Substitutions in a minibinder against a Sel1 repeat protein

The target was a Sel1 repeat family protein from Pseudomonadota, or possibly one domain of it: MPFSDIEIQPGGLLGADANADEFYQAGLACAAGVGSEMDLISAHKWFNLAVSKGHEEARVQRQEMADMLSSEEVKVALSSARDWLSLAN

The starting design was a 70-residue minibinder: MKVTREELERMAEEIREYAEEGVFPFLAEIILDFFDFILERGDDLSEEDARRMYRTFLEFRRLAERRRRR

The two are predicted to dock like this:
Amino acid sequence: MPFSDIEIQPGGLLGADANADEFYQAGLACAAGVGSEMDLISAHKWFNLAVSKGHEEARVQRQEMADMLSSEEVKVALSSARDWLSLAN
Amino acid sequence: MKVTREELERMAEEIREYAEEGVFPFLAEIILDFFDFILERGDDLSEEDARRMYRTFLEFRRLAERRRRR
């Protein structure tokens, strides 16, 4: 079970040293509304960050988020991911 | 509002039907994994968890129905 072996954490606890799987799990939590309401924009952000760290399964999830979101919402998600990476430096 | 365990199980089945039709199957799988995780515990559901699961279902169904009818 994906959720049974990993502590579910909203993205607010992740730091610059987060690994790809931690980003992926944050995306799953946002997509399923675990610990907060469902937030597909945040889910896209976290899946995108997971992909950037080499998590291939997150690529599929990122695409489905993009299919559900408007183009403006995807732009927000991309900007948020970029901003998060800048702050994590 | 009050959401029963039986109602959440029916919601999971509806989500599964959308996935079987190819409507957002990857998001459906994520939501179903979470539903199964909570429902398998055997402990009483908190009202907060049940309400959040219900809201997630409503939003998923809304998006899925819009996609399905295209």

The site combined a largely nonpolar helical surface, including target L28, A31, A32, M65 and M68, with the target loop from G33 to M38. Binder F24, F26, L27 and I30 lay against the helices, and the backbones of F26 and L27 hydrogen-bonded to target E64. From binder helix 3, R52 and R55 formed salt bridges with target E37. All structures and binding effects here were computed, so read them as predictions rather than measurements. Each variant was made from the current lead, initially the starting design.

1. Next to the starting design, F26S/D49E/R52I was predicted to bind worse and was dropped. Binder F26 had rested on target V60 and E64, and binder R52 had paired with target E37, while D49 had no stable contact. The variant could not be placed reliably, so the lost ring and lost charge were only plausible causes.

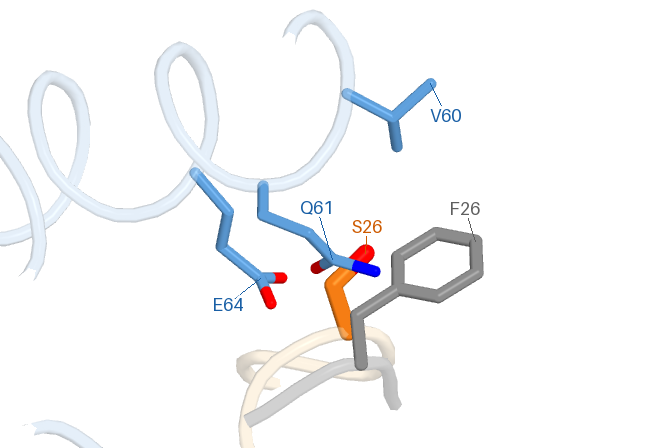
F26S beside target V60, Q61 and E64, with the old side chain gray, the new one orange and target residues blue. The close-ups each come from a single predicted structure, whose polar contacts are dashed; some don't hold up in repeat predictions, and the text doesn't count them.

2. For P25N/I31G/R66I, predicted affinity fell far below that of the current lead. The three original side chains had only grazed the target, and no dependable bound structure emerged. Glycine in place of I31 may have destabilized binder helix 2, but its effect could not be separated from the other two.

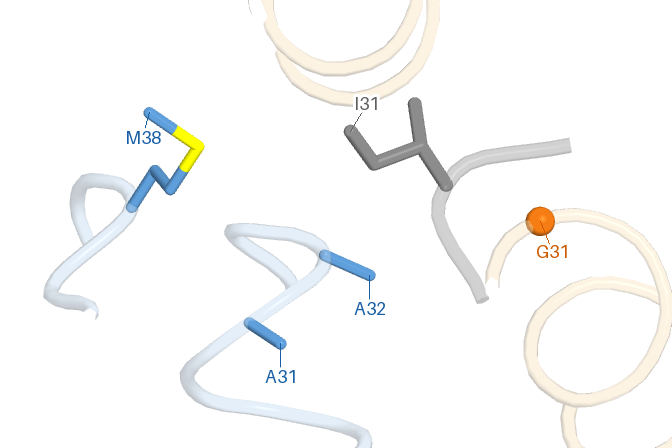
I31G with target A31, A32 and M38.

3. L27M/D49E made the modelled binder stickier toward the target and became the current lead. Binder M27 kept the leucine's contacts with target A31, M38, M65 and M68 and its backbone hydrogen bond to E64, and also reached target L40. Binder F34 and F37 let go of target F3 and S4. With position 49 still off the interface, the longer, flexible methionine was the likelier contributor, though it was not tested alone.

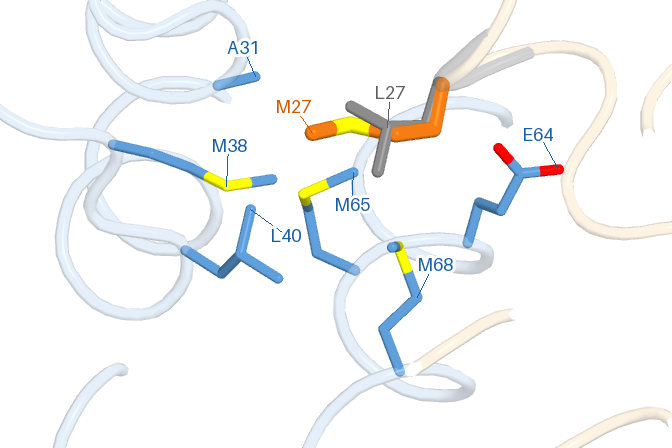
L27M among target A31, M38, L40, E64, M65 and M68.

4. I31V/E59R gave what was predicted to be a poorer binder than the current lead, and was set aside. Binder V31 brushed target A31 and M38 where isoleucine had brushed A32, and position 59 lay against target M38 with either charge. These small shifts did not explain the loss.

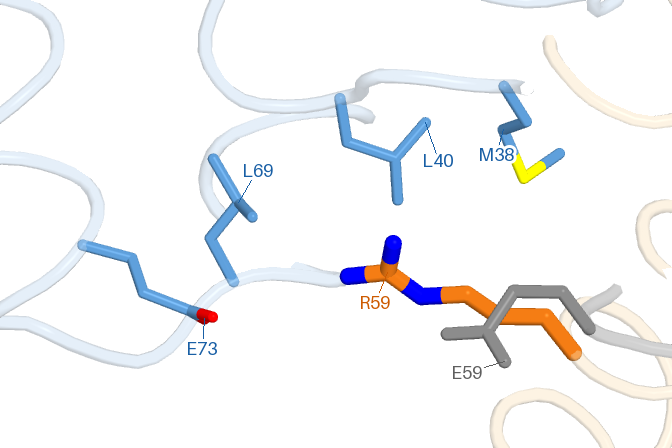
E59R with target M38, L40, L69 and E73.

5. After R55Q/E59D, the binder was expected to hold the target far more loosely than the current lead did. Neutral Q55 lost the salt bridge to target E37, and binder R52 lost its own bridge and packing there too. The shortened D59 still met target M38, which made the broken charge pairing the more likely cause.

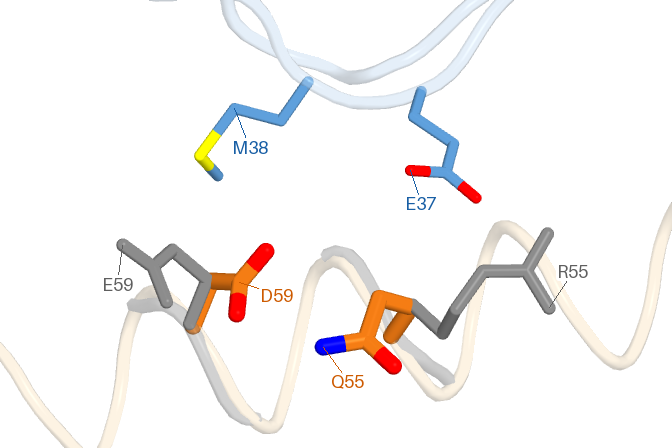
R55Q and E59D beside target E37 and M38.

6. I30S/R52I/L63A greatly impaired predicted binding. Binder I30 had packed against target L28, A31, A32 and Q61, a patch the small, polar serine only skimmed. I52 stayed on the target loop without arginine's hydrogen bond to S36 or salt bridge to E37, while A63 still touched target M68. Binder I31 gained target A32, but M27 lost target L40. Losses in both packing and polar contacts probably contributed.

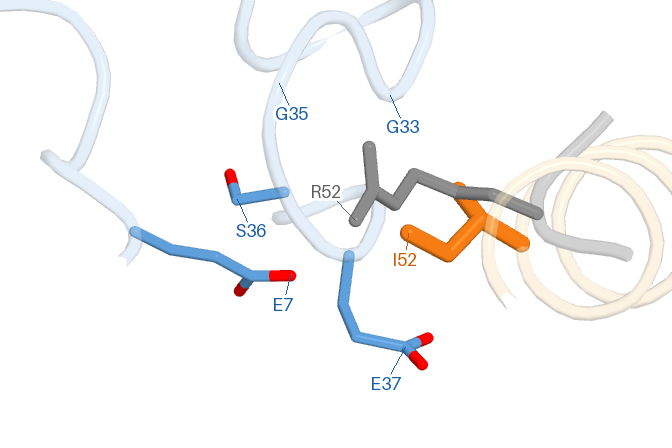
R52I with target G33, G35, S36 and E37.

7. Compared with the current lead, F24Y was predicted to bind better and was carried forward. This binder loop residue lay against target E64, D67 and M68 both before and after. The gain belonged to the added hydroxyl, although no new contact accounted for it. A more polar ring may suit a spot where two acidic side chains border a methionine.

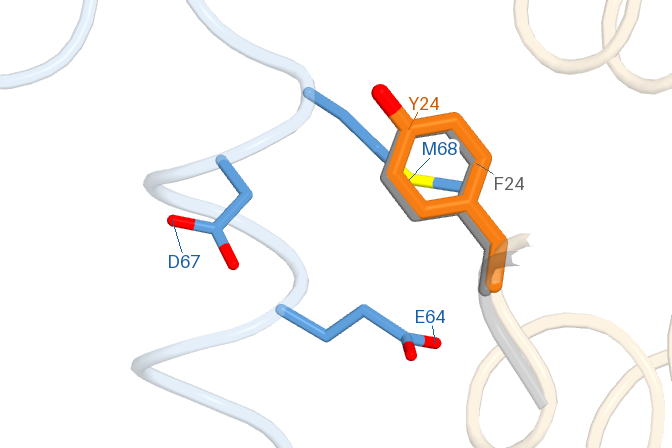
F24Y against target E64, D67 and M68.

8. With F34R/G42F/M53A, computed affinity improved, and all three entered the current lead. Binder R34 covered target A32 and V34 as phenylalanine had, presumably through its aliphatic stem, and its charge may suit this acidic target. Positions 42 and 53 made no lasting target contact, but binder T56 regained packing against target M38. An indirect adjustment of the helices was therefore also possible, and no single substitution could be credited.

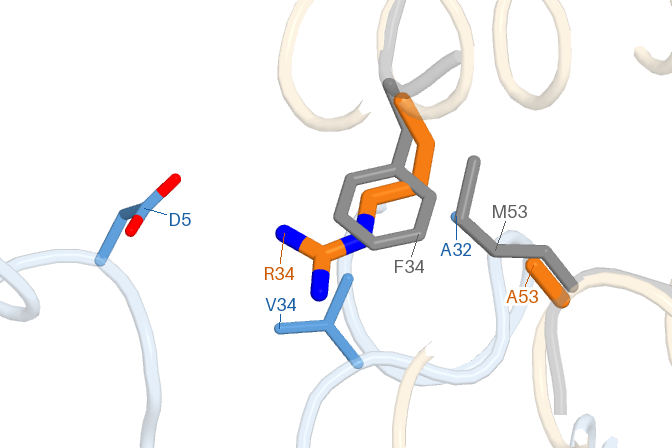
F34R and M53A with target D5, A32 and V34.

9. K2P/E40A left the modelled binder about as sticky as before and was not kept. Neither position, one in the binder's opening loop and one in helix 2, engaged the target steadily before or after, consistent with the unchanged result.

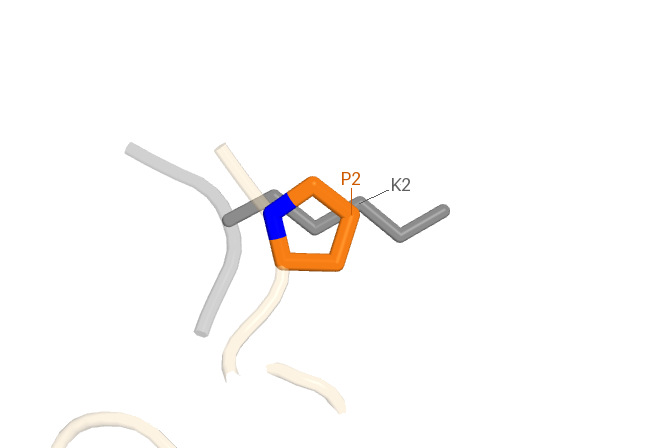
K2P, with no target residue near enough to draw.

10. D44H/R66A was predicted to be on par with the current lead, which stayed in place. Binder position 44 remained off the interface, while alanine removed the hydrogen bond from R66 to the backbone of target M68. That bond apparently added little, as is common for polar contacts that compete with water.

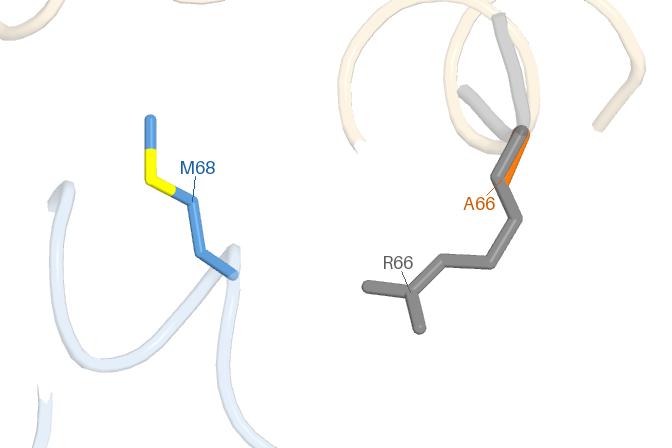
R66A near target M68.

11. With I30Y/R41M/L63W, the binder's predicted grip was far looser than the current lead's. Binder I30 had fitted against target L28, A31, A32 and Q61, and L63 against target M68, whereas R41 had no regular partner. Two bulky rings may have crowded the interface, but the variant's placement was too uncertain to confirm this.

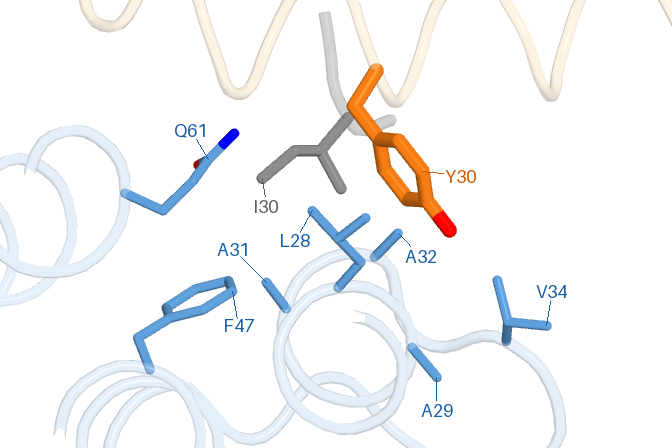
I30Y with target L28, A31, A32, F47 and Q61.

12. Y24H/R34W sharply weakened computed binding and yielded no trustworthy bound arrangement. Histidine offered a smaller, more polar ring where binder Y24 had met target E64 and M68. Tryptophan added bulk and removed a charge where binder R34 had met target A32 and V34. Either could have been responsible.

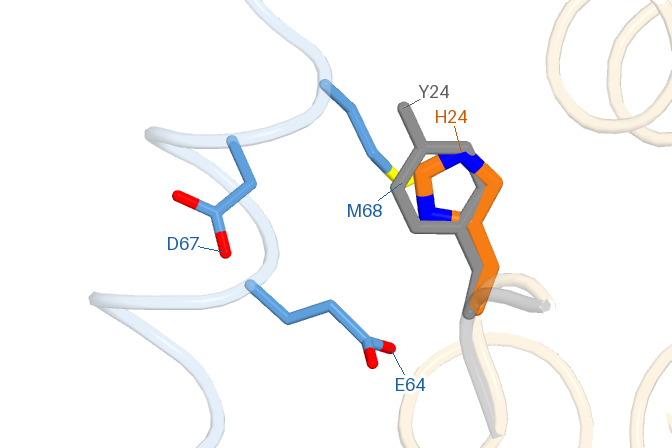
Y24H, overlaid on the earlier design's pose, with target E64, D67 and M68.

13. Set beside the current lead, Y24F/F26S was predicted to bind worse. Binder S26 kept the backbone hydrogen bond to target E64 but lost the ring's packing against V60 and E64. Binder F24 touched target D67 as well as E64 and M68. Since Y24F undid an earlier gain, the decline could not be assigned to serine alone.

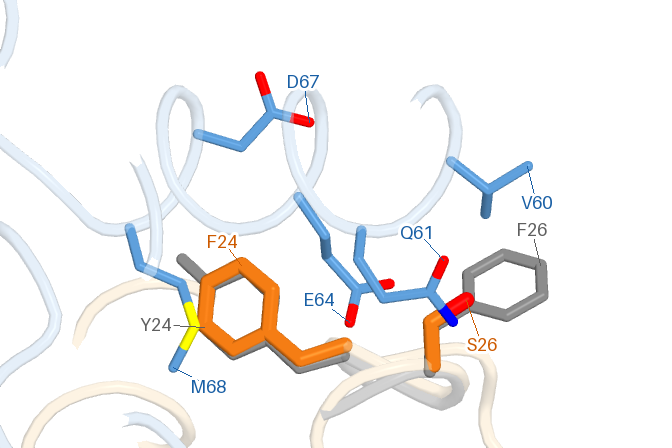
Y24F and F26S with target V60, Q61, E64, D67 and M68.

14. For L45I, predicted affinity stayed about level, and the current lead was retained. This exchange of similar hydrophobic side chains fell in a binder loop, where neither made a persistent contact with the target.

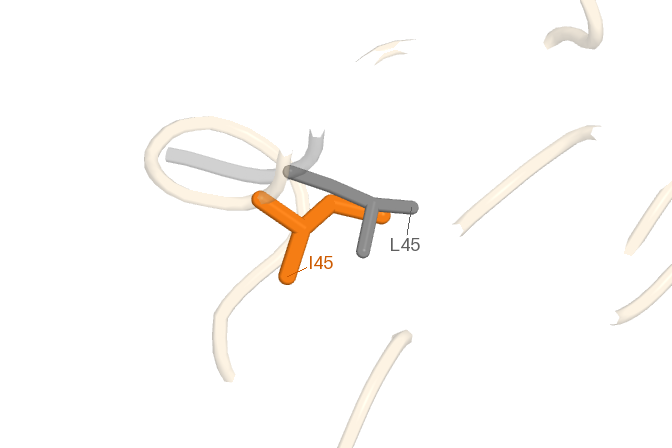
L45I, with no target residue close enough to show.

15. I31W made the modelled binder much less sticky toward the target. Where isoleucine had only grazed target A31, tryptophan hydrogen-bonded to its backbone and packed against A31, A32 and M38. Binder Y24 and R67 also gained polar contacts with target D67. However, binder M27 lost target M38 and L40 while gaining packing against E64. The large ring seemed to have displaced the methionine, at a cost the new contacts did not repay.

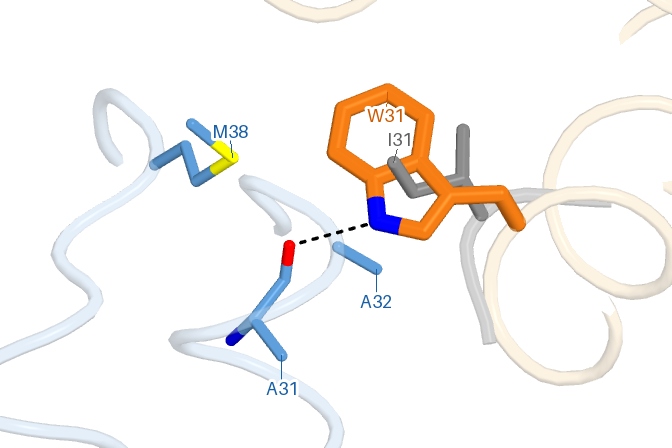
I31W beside target A31, A32 and M38.

16. Y24F/M27G/R34L was predicted to be a far poorer binder than the current lead and could not be positioned with confidence. Glycine deleted the side chain that had spanned target A31, M38, L40, M65 and M68, and may also have loosened binder helix 2. It was the obvious suspect, but the binder lost its Y24 hydroxyl and R34 charge at the same time.

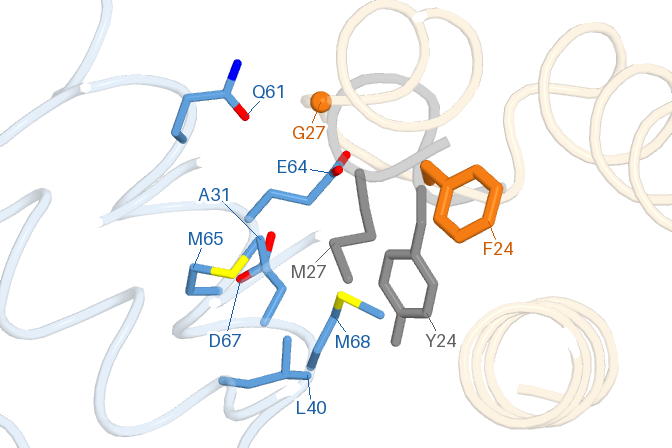
M27G and Y24F, overlaid on the earlier design's pose, with target A31, L40, E64, M65 and M68.

17. After R41V/R52Y/L63V, the binder was expected to hold on more loosely than the current lead. Y52 lay along target G35, S36 and E37 but lost the salt bridge. V63 still met target M68, though binder F60 no longer did, and position 41 stayed off the interface. Binder I30 lost target A32, while Y24 and T56 gained hydrogen bonds to target D67 and A32, respectively. The lost charge pair and packing plausibly outweighed those bonds.

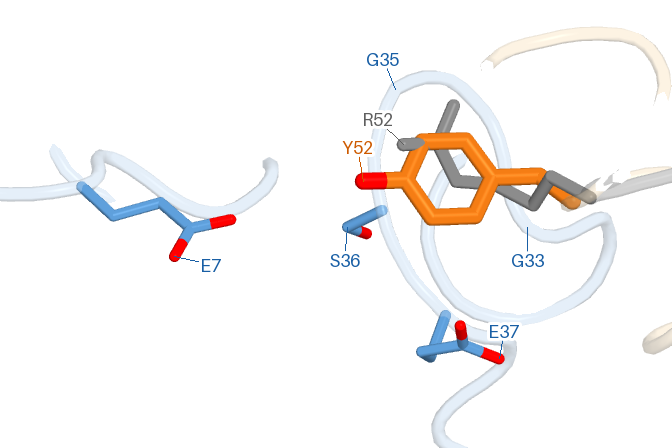
R52Y with target G33, G35, S36 and E37.

18. L63K made little difference to predicted binding and was not adopted. The lysine kept leucine's contact with target M68, reached target L40 and hydrogen-bonded to the M68 backbone, while binder R66 lost its bond to that backbone. Lysine's long stem probably stood in for leucine, with one hydrogen bond traded for another.

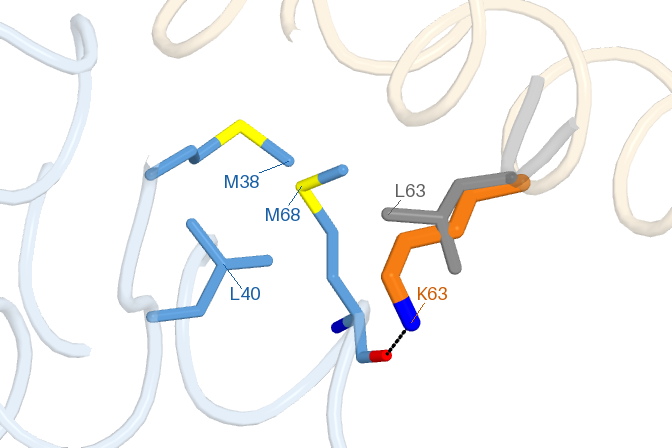
L63K with target M38, L40 and M68.

The best design was variant 8, which carried F24Y/L27M/F34R/G42F/D49E/M53A, had a confidently modelled interface and was predicted to bind far better than the start: MKVTREELERMAEEIREYAEEGVYPFMAEIILDRFDFILERFDDLSEEEARRAYRTFLEFRRLAERRRRR

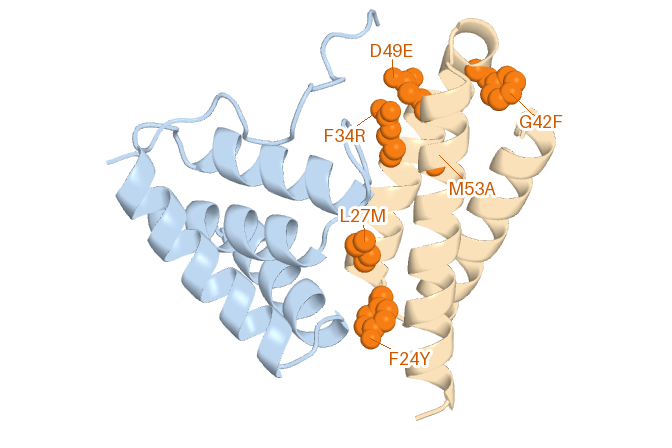
The final complex, with the target pale blue, the binder pale orange and side chains that differ from the start as orange spheres.

Against this target, the predictions favored a closely fitted hydrophobic center on binder helix 2. Methionine at 27 reached target L40 and the methionines M38, M65 and M68, while isoleucine at 30 covered target L28, A31 and A32. Aromatic rings completed that surface, with binder F26 against target V60 and E64, and tyrosine preferred to phenylalanine at loop position 24. F24Y was the only gain traced to a single substitution, so the other preferences in this center rested on combined changes and their contacts.

On binder helix 3, the predictions favored arginines at 52 and 55, both paired with target E37. Arginine was also accommodated at binder position 34, leucine or lysine served at 63, and the R66 hydrogen bond appeared dispensable. The changes to avoid were tryptophan at 31 and, less certainly, small residues at 26, 27, 30 or 31, bulky rings at 30 or 63, and loss of positive charge at 52 or 55. Extra contacts were no sign of better predicted binding when they came at the expense of M27's packing or the pairing with target E37.